Binder notes on a DUF2487 domain protein: reading an interface one mutation at a time

The target is a DUF2487 domain-containing protein from Bacillales, and the surface covered here is a loop running into a helix. The loop, Y113 to M122, offers mostly nonpolar ground: P115, I117, P118 and M122, with H121 among them. The helix that follows adds L126 and V130, then a polar stretch of S129, D133, Q134 and Q137. Off to one side lie Q37 and a patch around M100, G103 and N104.

Target: MYWNSKDINVFLEQKEFVDTAVIPLLLIDGQASQLKQNASSAEFLMSLTAFIENQFKGRVVLMPPISYTKRSNRQQLGNEWTETLNEAGFKHLFFVSCDMTWGNEVSELNVIYTPSIPLEHMDQKLRQSVLEDQLRQIIPVFANRWE

The binder is a small helical protein of 83 residues. Its helix 1 lies along the target's loop and helix, while its helix 2 runs from H121 past P118 to M100.

Starting design: SAEETIRRLFRIARRLIRASKKALEAFKETMLDTIAEIGERFGKEAAAEELRRALRDPEAYGLDPEDVESVREILRRAERLLQ

In silico complex, binder last:
Amino acid sequence: MYWNSKDINVFLEQKEFVDTAVIPLLLIDGQASQLKQNASSAEFLMSLTAFIENQFKGRVVLMPPISYTKRSNRQQLGNEWTETLNEAGFKHLFFVSCDMTWGNEVSELNVIYTPSIPLEHMDQKLRQSVLEDQLRQIIPVFANRWE
Amino acid sequence: SAEETIRRLFRIARRLIRASKKALEAFKETMLDTIAEIGERFGKEAAAEELRRALRDPEAYGLDPEDVESVREILRRAERLLQ
């Protein structure tokens, strides 16, 4: 389910089952040379996390993405979102990003890293196939952290 | 780990080599940036050694030997960045 007005009543009624948040982390680099890559990465990450939500439908809420910059304090962002989402009743938080810096600066957040894949250059059949391949690599991570 | 990340890059590249030249060319920028980030995170020498290992045995990293030529130029650029 998604974090929206349609799904929120289901979440509130089913909180013992819907115990997991999936949180996309989107770096925006304002350098002109990086804007196309930023947009491509955002499209990929949102598509991948939508596949994750569909795979684990009934247990996960796909949160709106957290956008930040190279100037942002990743430790502070991680702390604030962890505290807020735990208060909302989520027992498990899965942060997902194309930004490898999280592993260096906030290793305790256990951000699931993925390389960006340029979906905008693919037809629908190839997009589906690529996203399914990435999902297959992510499923064991969710399973391990849930247990 | 550096090894795990390079394996992911190689598997993605293998898929794109066979399916879309345009997507592969765009993905080469991700390959270069990601290998540079591996160097920052794990140390340039360790990242370079892992990349050299992958180039000696690309099949072990998920890239068929006949496909290596499609990405050799970008991987040489990445190796130079790790010096």

Structures and outcomes alike are computed: a model predicts each complex and scores its interface, and nothing here has been measured. Whether any of these designs really binds is unknown. Each design below is compared with the working design, meaning the best one so far.

1. The first design carries T34I + A46V. On binder helix 2, T34 only grazes target M100 and Y113; A46, on helix 3, has no steady contact with the target. The pair is predicted to be harmless, with no real change, so the working design stays as it was. I34 now rests against P115, and V46 still contacts nothing. Elsewhere, binder L16 loses M122 and A23 loses H121, which may offset the nonpolar contact gained at P115.

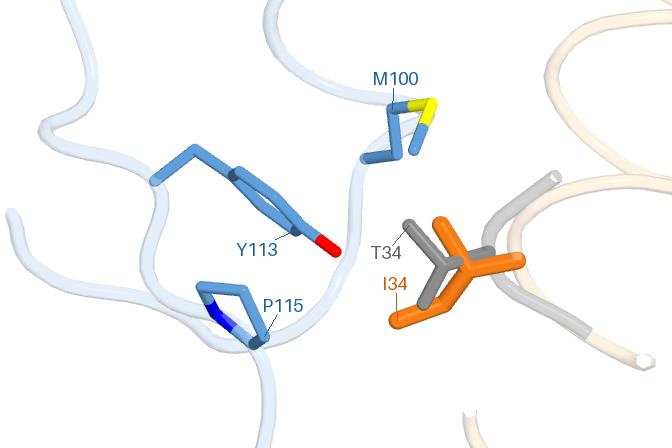
Close-up of T34I near target M100, Y113 and P115, with the old side chain in gray, the new one in orange and the target's residues in blue. Throughout, dashed lines are the polar contacts of just the one model drawn; the text follows the consensus of the predictions, so the two can differ.

2. Next comes K22E, alone. K22 sits early in binder helix 2, lying against target H121. The mutation is favored by the calculation, and E22 joins the working design. E22 keeps the contact with H121 and adds a hydrogen bond to it. Binder T30 also gains a hydrogen bond to Q37, although R8 loses one to Q137 and A23 lets go of H121. A likely reason is that an acidic side chain is a better partner for a histidine than a basic one.

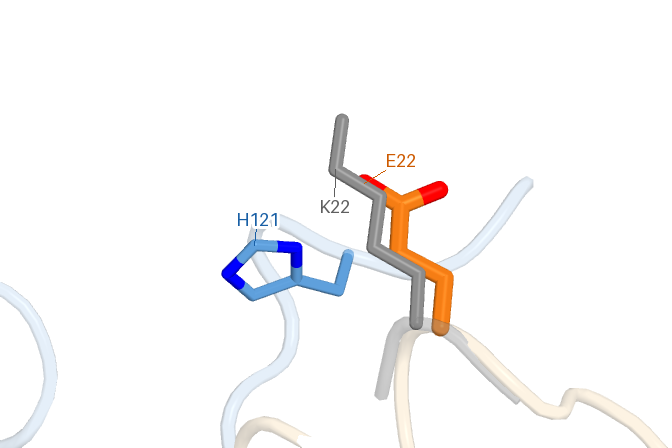
Close-up of K22E beside target H121.

3. This design combines R8I + E22K + A23N. On helix 1, R8 hydrogen-bonds to T114, Q134 and the backbone of Y113, and lies over T114 and P115. E22 holds H121, and A23 touches M122. The modelled interface deteriorates badly, and all three mutations are dropped. I8 keeps only P115, K22 keeps contact with H121 but not the hydrogen bond, and N23 still meets M122. I12 also loses P115. Isoleucine cannot replace arginine's hydrogen bonds, which probably matters, but the three changes can't be separated.

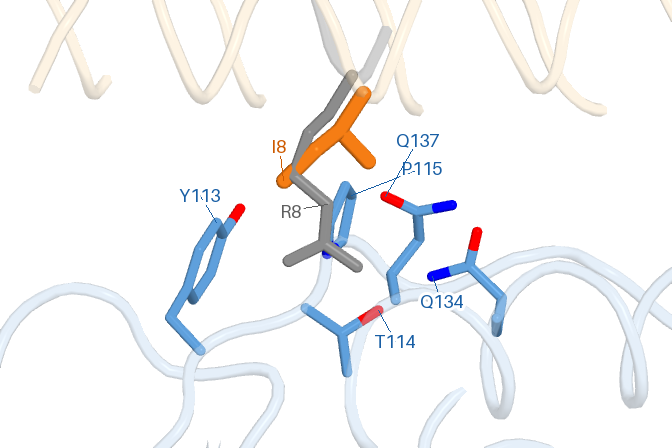
Close-up of R8I with target Y113, T114, P115, Q134 and Q137.

4. R8N + A23M returns to two of those positions. The old residues are the same: R8 with its hydrogen bonds around Y113, T114 and Q134, and A23 against M122. The design strongly underperforms in silico, and the working design is kept. N8 reaches only P115. M23 spreads over H121, M122 and L126, yet E22 loses H121 altogether. Asparagine is polar but much shorter than arginine, which may explain the lost reach at position 8; the larger side chain at 23 may also contribute.

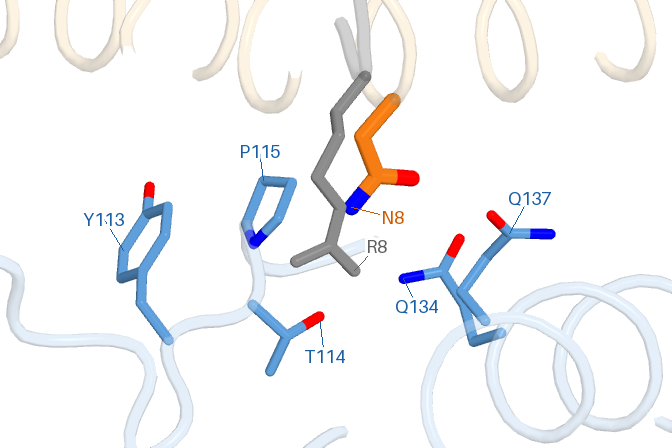
Close-up of R8N with target Y113, T114, P115, Q134 and Q137.

5. L9A + L16W changes two leucines on helix 1. L9 lies against P115, while L16 lightly meets M122 and V130. Together they are predicted to destabilize the complex severely, and neither is carried forward. The model no longer places the binder reliably, so the new contacts can't be read. Alanine gives up nonpolar surface and tryptophan adds a great deal of bulk; either could be responsible.

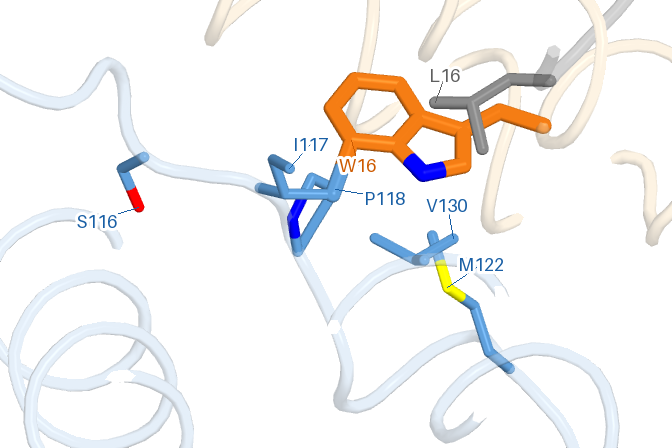
Close-up of L16W with target S116, I117, P118, M122 and V130.

6. F27M + E29Q + E37Q falls entirely on helix 2. F27 covers P118, E29 has no steady contact, and E37 touches M100 and hydrogen-bonds to T101. The calculation is indifferent: the design scores about level, and the working design stays. M27 covers I117 as well as P118, Q29 remains idle, and Q37 trades T101 for a hydrogen bond to the backbone of M100. Gains at R15 and T30 sit beside losses of I12 to P115 and T30 to Q37, so the effects plausibly cancel.

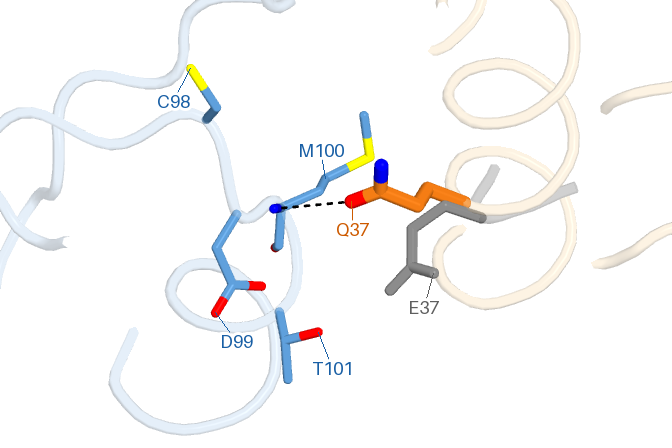
Close-up of E37Q with target C98, D99, M100 and T101.

7. E22H puts a histidine opposite target H121, where E22 currently makes both a hydrogen bond and close contact. The mutation is disfavored by the calculation, and E22 stays. H22 makes the same kinds of contact with H121; the only listed loss is T30's hydrogen bond to Q37. The contacts explain little, though losing glutamate's negative charge beside a histidine may count.

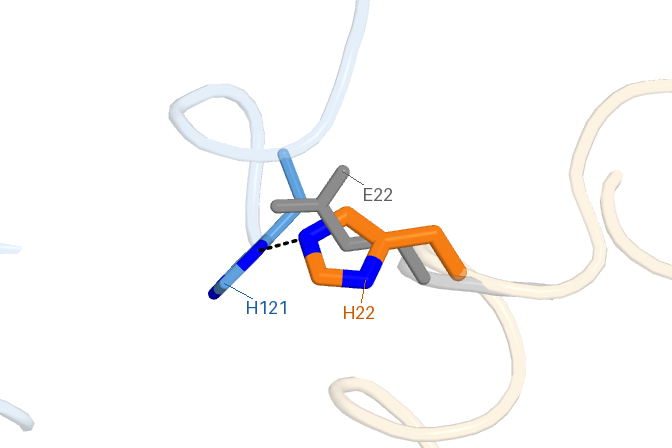
Close-up of E22H beside target H121.

8. E22Y tests the same place with a large aromatic side chain, again replacing the hydrogen bond and close contact to H121. It is predicted to be harmful, and E22 is retained. Y22 merely brushes H121. Like histidine, tyrosine lacks glutamate's negative charge, and here the hydrogen bond disappears too.

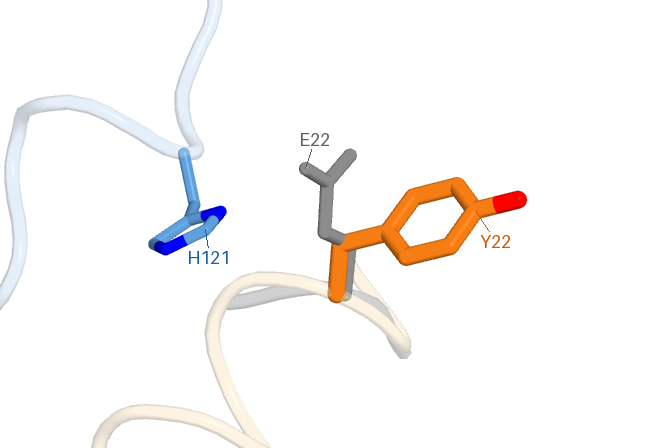
Close-up of E22Y beside target H121.

9. R15K + E37S pairs one change on each main helix. R15 hydrogen-bonds to S129 and forms a salt bridge with D133, but also sits near the like-charged R136 of the target. E37 touches M100 and hydrogen-bonds to T101. The modelled interface improves, and both mutations enter the working design. K15 keeps S129 and the D133 salt bridge and adds contact with V130, while S37 keeps only M100. F27 regains I117, and T30 gains S116. Lysine preserves the positive charge that D133 favors, apparently without crowding R136, though the share owed to each mutation is unknown.

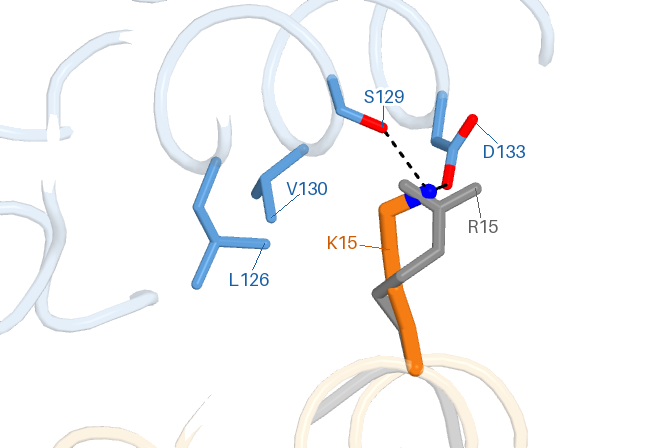
Close-up of R15K with target L126, S129, V130 and D133.

10. R8H + T30S + I38M follows. R8 hydrogen-bonds to T114, Q134, Q137 and the backbone of Y113, and covers T114 and P115. T30 hydrogen-bonds to Q37 and the backbone of S116, and I38 touches M100. The design outperforms the working design in silico, and all three mutations are kept. H8 holds T114, P115 and the Q134 hydrogen bond; S30 keeps both of its hydrogen bonds; M38 stays on M100. R11 now hydrogen-bonds to Q137. Histidine may suit position 8 by being flat enough to lie on proline yet still polar, but the credit is shared.

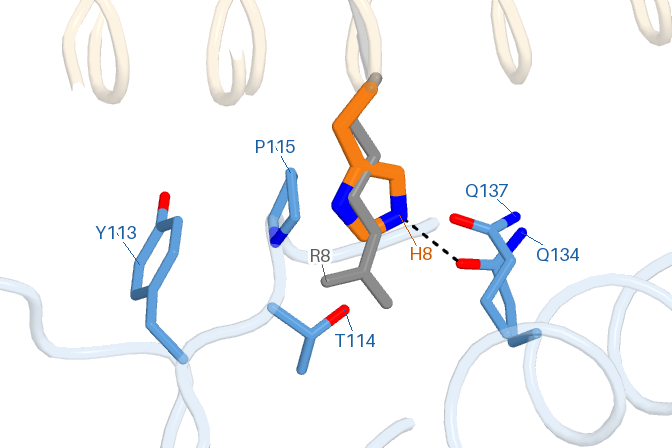
Close-up of R8H with target Y113, T114, P115, Q134 and Q137.

11. L16M is a single change in the middle of the helix 1 face, where L16 sits against M122. It is predicted to be harmful, and L16 remains. M16 reaches both M122 and L126, so its own contacts do not account for the drop. F27 loses I117, a hint that the longer, more flexible side chain disturbs its surroundings.

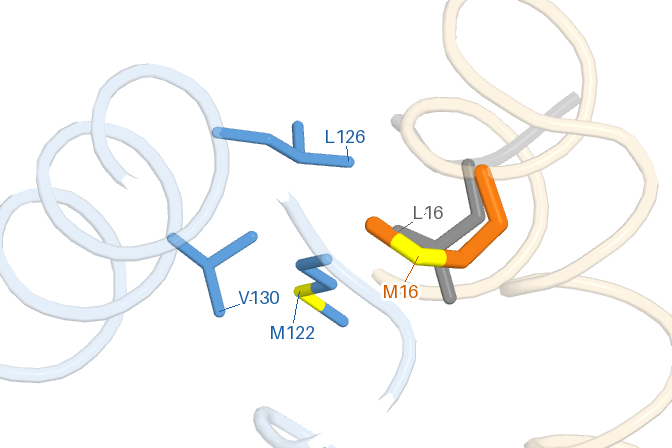
Close-up of L16M with target M122, L126 and V130.

12. S20I + A26E changes the loop between the helices and the helix 2 face. S20 only skims H121 and L126; A26 nestles against P118 and H121. The pair is strongly disfavored by the calculation, and the working design is unchanged. No dependable placement of the binder emerges, so the new contacts are unknown. A charged glutamate in place of a small alanine against P118 is a plausible cause, but S20I can't be excluded.

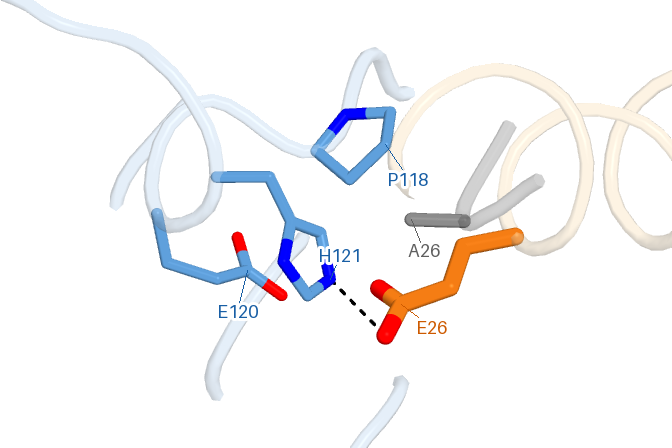
Close-up of A26E with target P118, E120 and H121.

13. E29Q now appears alone. E29 lies at the rim of helix 2 and makes only slight contact with target Q37. The mutation is predicted to be harmless, with no meaningful change, and E29 is kept. Q29 makes the same slight contact. With so little touching the target, swapping a charge for a neutral side chain of similar size probably has little to act on.

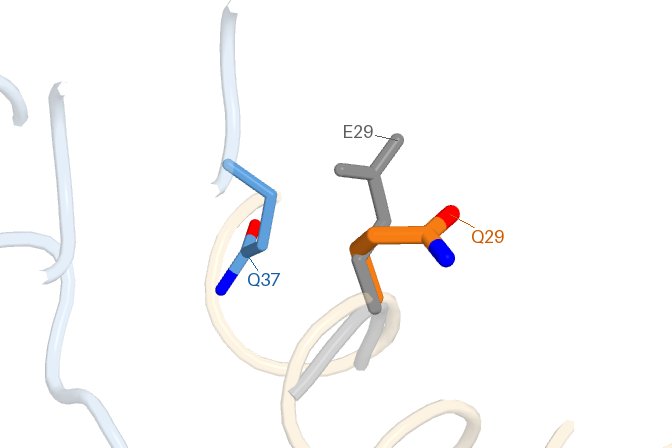
Close-up of E29Q beside target Q37.

14. H8N + T34I brings back two substitutions seen earlier in other company. H8 covers T114 and P115 and hydrogen-bonds to Q134; T34 now hydrogen-bonds to Y113. The design is predicted to destabilize the complex strongly, and both mutations are discarded. N8 keeps only P115, and I34 swaps Y113 for P115. Losses spread to L9, S30 and M38. Asparagine is smaller than histidine and isoleucine cannot hydrogen-bond through its side chain, so both may contribute.

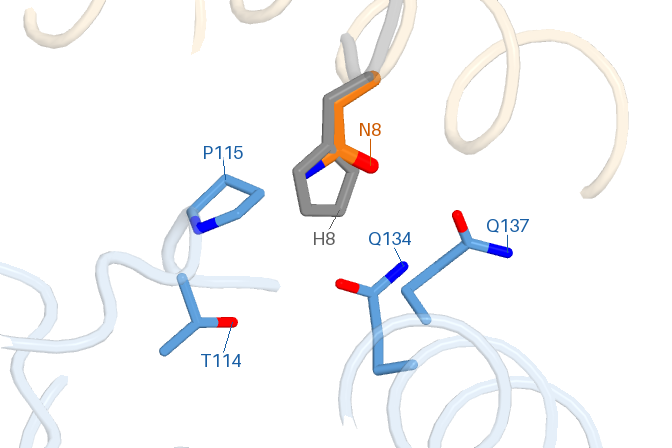
Close-up of H8N with target T114, P115, Q134 and Q137.

15. R11K + I12T + E40R spans both helices. R11 hydrogen-bonds to Q137, I12 fills in against P115 and I117, and E40 hydrogen-bonds to N104 through its own backbone. The modelled interface deteriorates sharply, and nothing is carried forward. K11 loses steady contact, T12 keeps I117 but not P115, and R40 only skims N104. Threonine is smaller and more polar than isoleucine, a poor trade against nonpolar residues, but the blame remains shared.

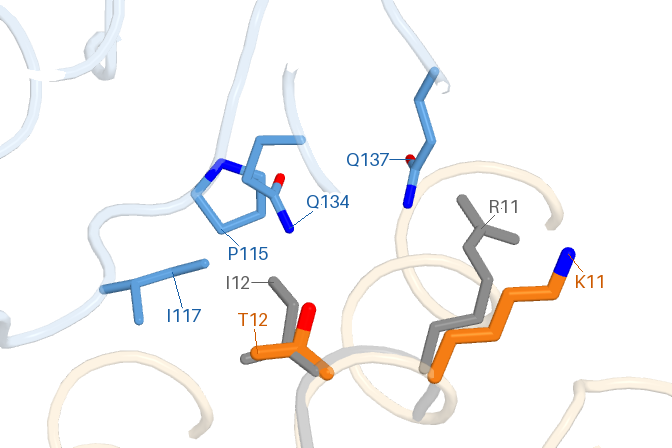
Close-up of I12T and R11K with target P115, I117, Q134 and Q137.

16. K15Y + T34R alters two polar contacts. K15 hydrogen-bonds to S129, forms a salt bridge with D133 and lies along V130; T34 hydrogen-bonds to Y113. The design greatly underperforms in silico, and the working design stands. The predicted placement is too uncertain to read contacts from. Tyrosine carries no positive charge to pair with D133, a likely part of the problem, while the effect of T34R is unresolved.

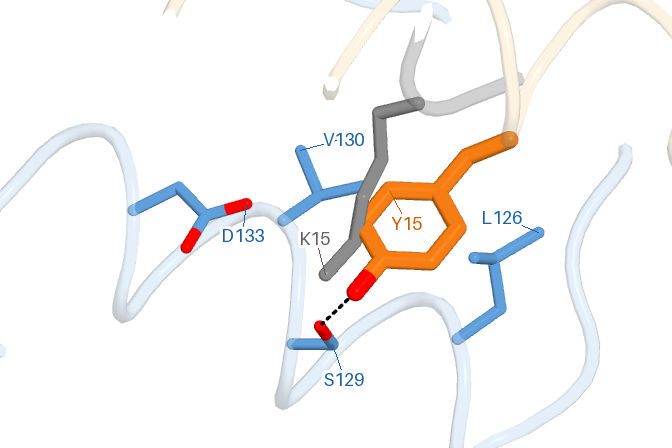
Close-up of K15Y with target L126, S129, V130 and D133.

17. I12L + A26G makes two small changes in size and shape. I12 covers P115 and I117, and A26 sits on P118 and H121. The pair is predicted to be very harmful, and both original residues stay. L12 keeps I117 but loses P115, and G26 has only faint contact with P118 and H121, though A23 picks up H121. Glycine has no side chain to fill the space and also loosens helices, so it may weigh heavily here.

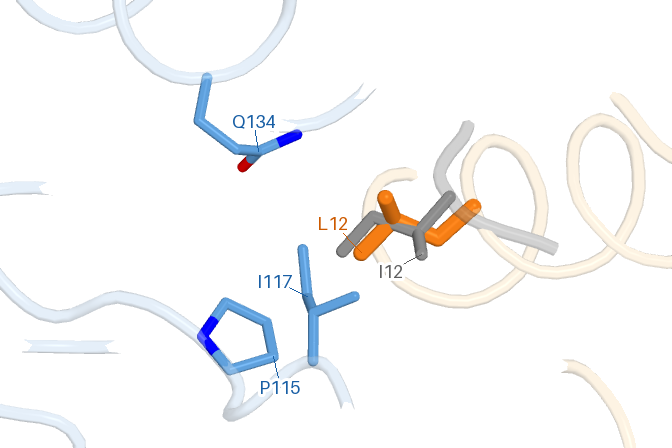
Close-up of I12L with target P115, I117 and Q134.

18. L16F tries an aromatic side chain where L16 meets M122. The calculation disfavors it strongly, and L16 is kept. F16 touches more of the target, reaching I117, M122, L126 and V130, and H8 gains a hydrogen bond to Q137. F27, however, loses I117. More contact does not mean a better prediction here; the bulkier ring may crowd its neighbors.

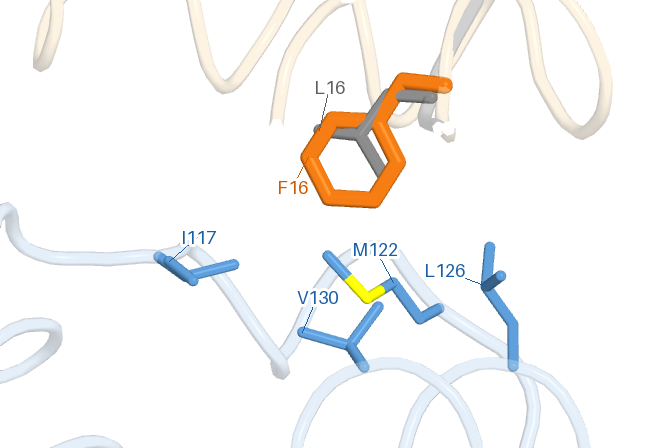
Close-up of L16F with target I117, M122, L126 and V130.

19. A26R + S30D places opposite charges on helix 2. A26 rests on P118 and H121, while S30 hydrogen-bonds to Q37 and the backbone of S116. The design is predicted to be harmful, and neither mutation is adopted. R26 keeps its old contacts and adds a salt bridge with E120 and a hydrogen bond to Q37. D30 keeps Q37 but loses the hydrogen bond to S116; F27 loses I117 and T34 loses Y113. The new polar contacts apparently don't repay those losses.

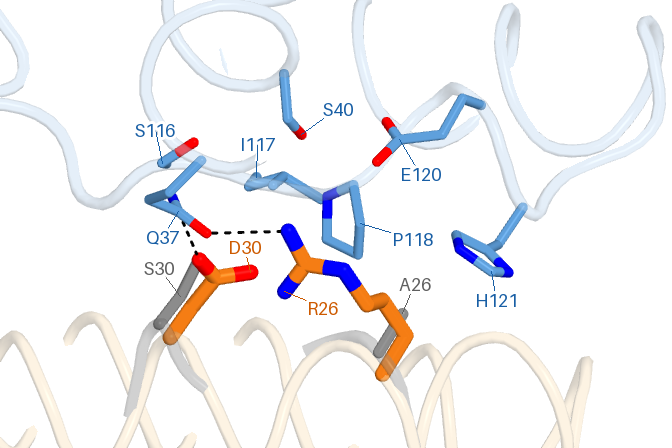
Close-up of A26R and S30D with target Q37, S40, S116, I117, P118, E120 and H121.

The overall best is therefore the working design that emerged from the tenth paragraph: the start plus R8H, R15K, K22E, T30S, E37S and I38M. Its modelled interface is predicted to be far better than the starting one.

Final design: SAEETIRHLFRIARKLIRASKEALEAFKESMLDTIASMGERFGKEAAAEELRRALRDPEAYGLDPEDVESVREILRRAERLLQ

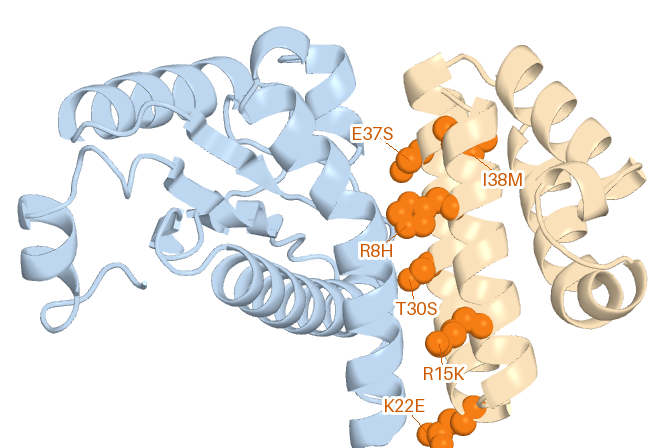
The whole final complex, with the target in pale blue, the binder in pale orange and the side chains that differ from the start as orange spheres.

What does this target want from a binder? The predictions favor a nonpolar ridge on helix 1, with L9, I12 and L16 facing P115, I117 and M122. L16 is the clearest case: methionine and phenylalanine each score worse alone, even with added contacts, so extra size is best avoided. Changes at L9 and I12 also accompany large losses, but always with other mutations.

Around that ridge, the predictions favor matched polar groups. Position 22 wants a negative charge facing H121; lysine, histidine and tyrosine all look poorer. Position 15 seems to want a positive charge for D133, with lysine in the best design. Position 8 needs a side chain that covers T114 and P115 while hydrogen-bonding to Q134. Histidine and arginine do this, whereas isoleucine and asparagine appear only in designs that score far worse.

On helix 2, a small alanine at 26 looks safest against P118 and H121, since glycine, glutamate and arginine all come with losses, though never alone. Serine at 30 fits Q37 and S116. F27 covers I117 and P118, and methionine may be tolerated there. Position 29 is free to vary between glutamate and glutamine, and position 37 looks forgiving. Above all, avoid judging a mutation by how much it touches: the predictions favor side chains that fit without disturbing their neighbors.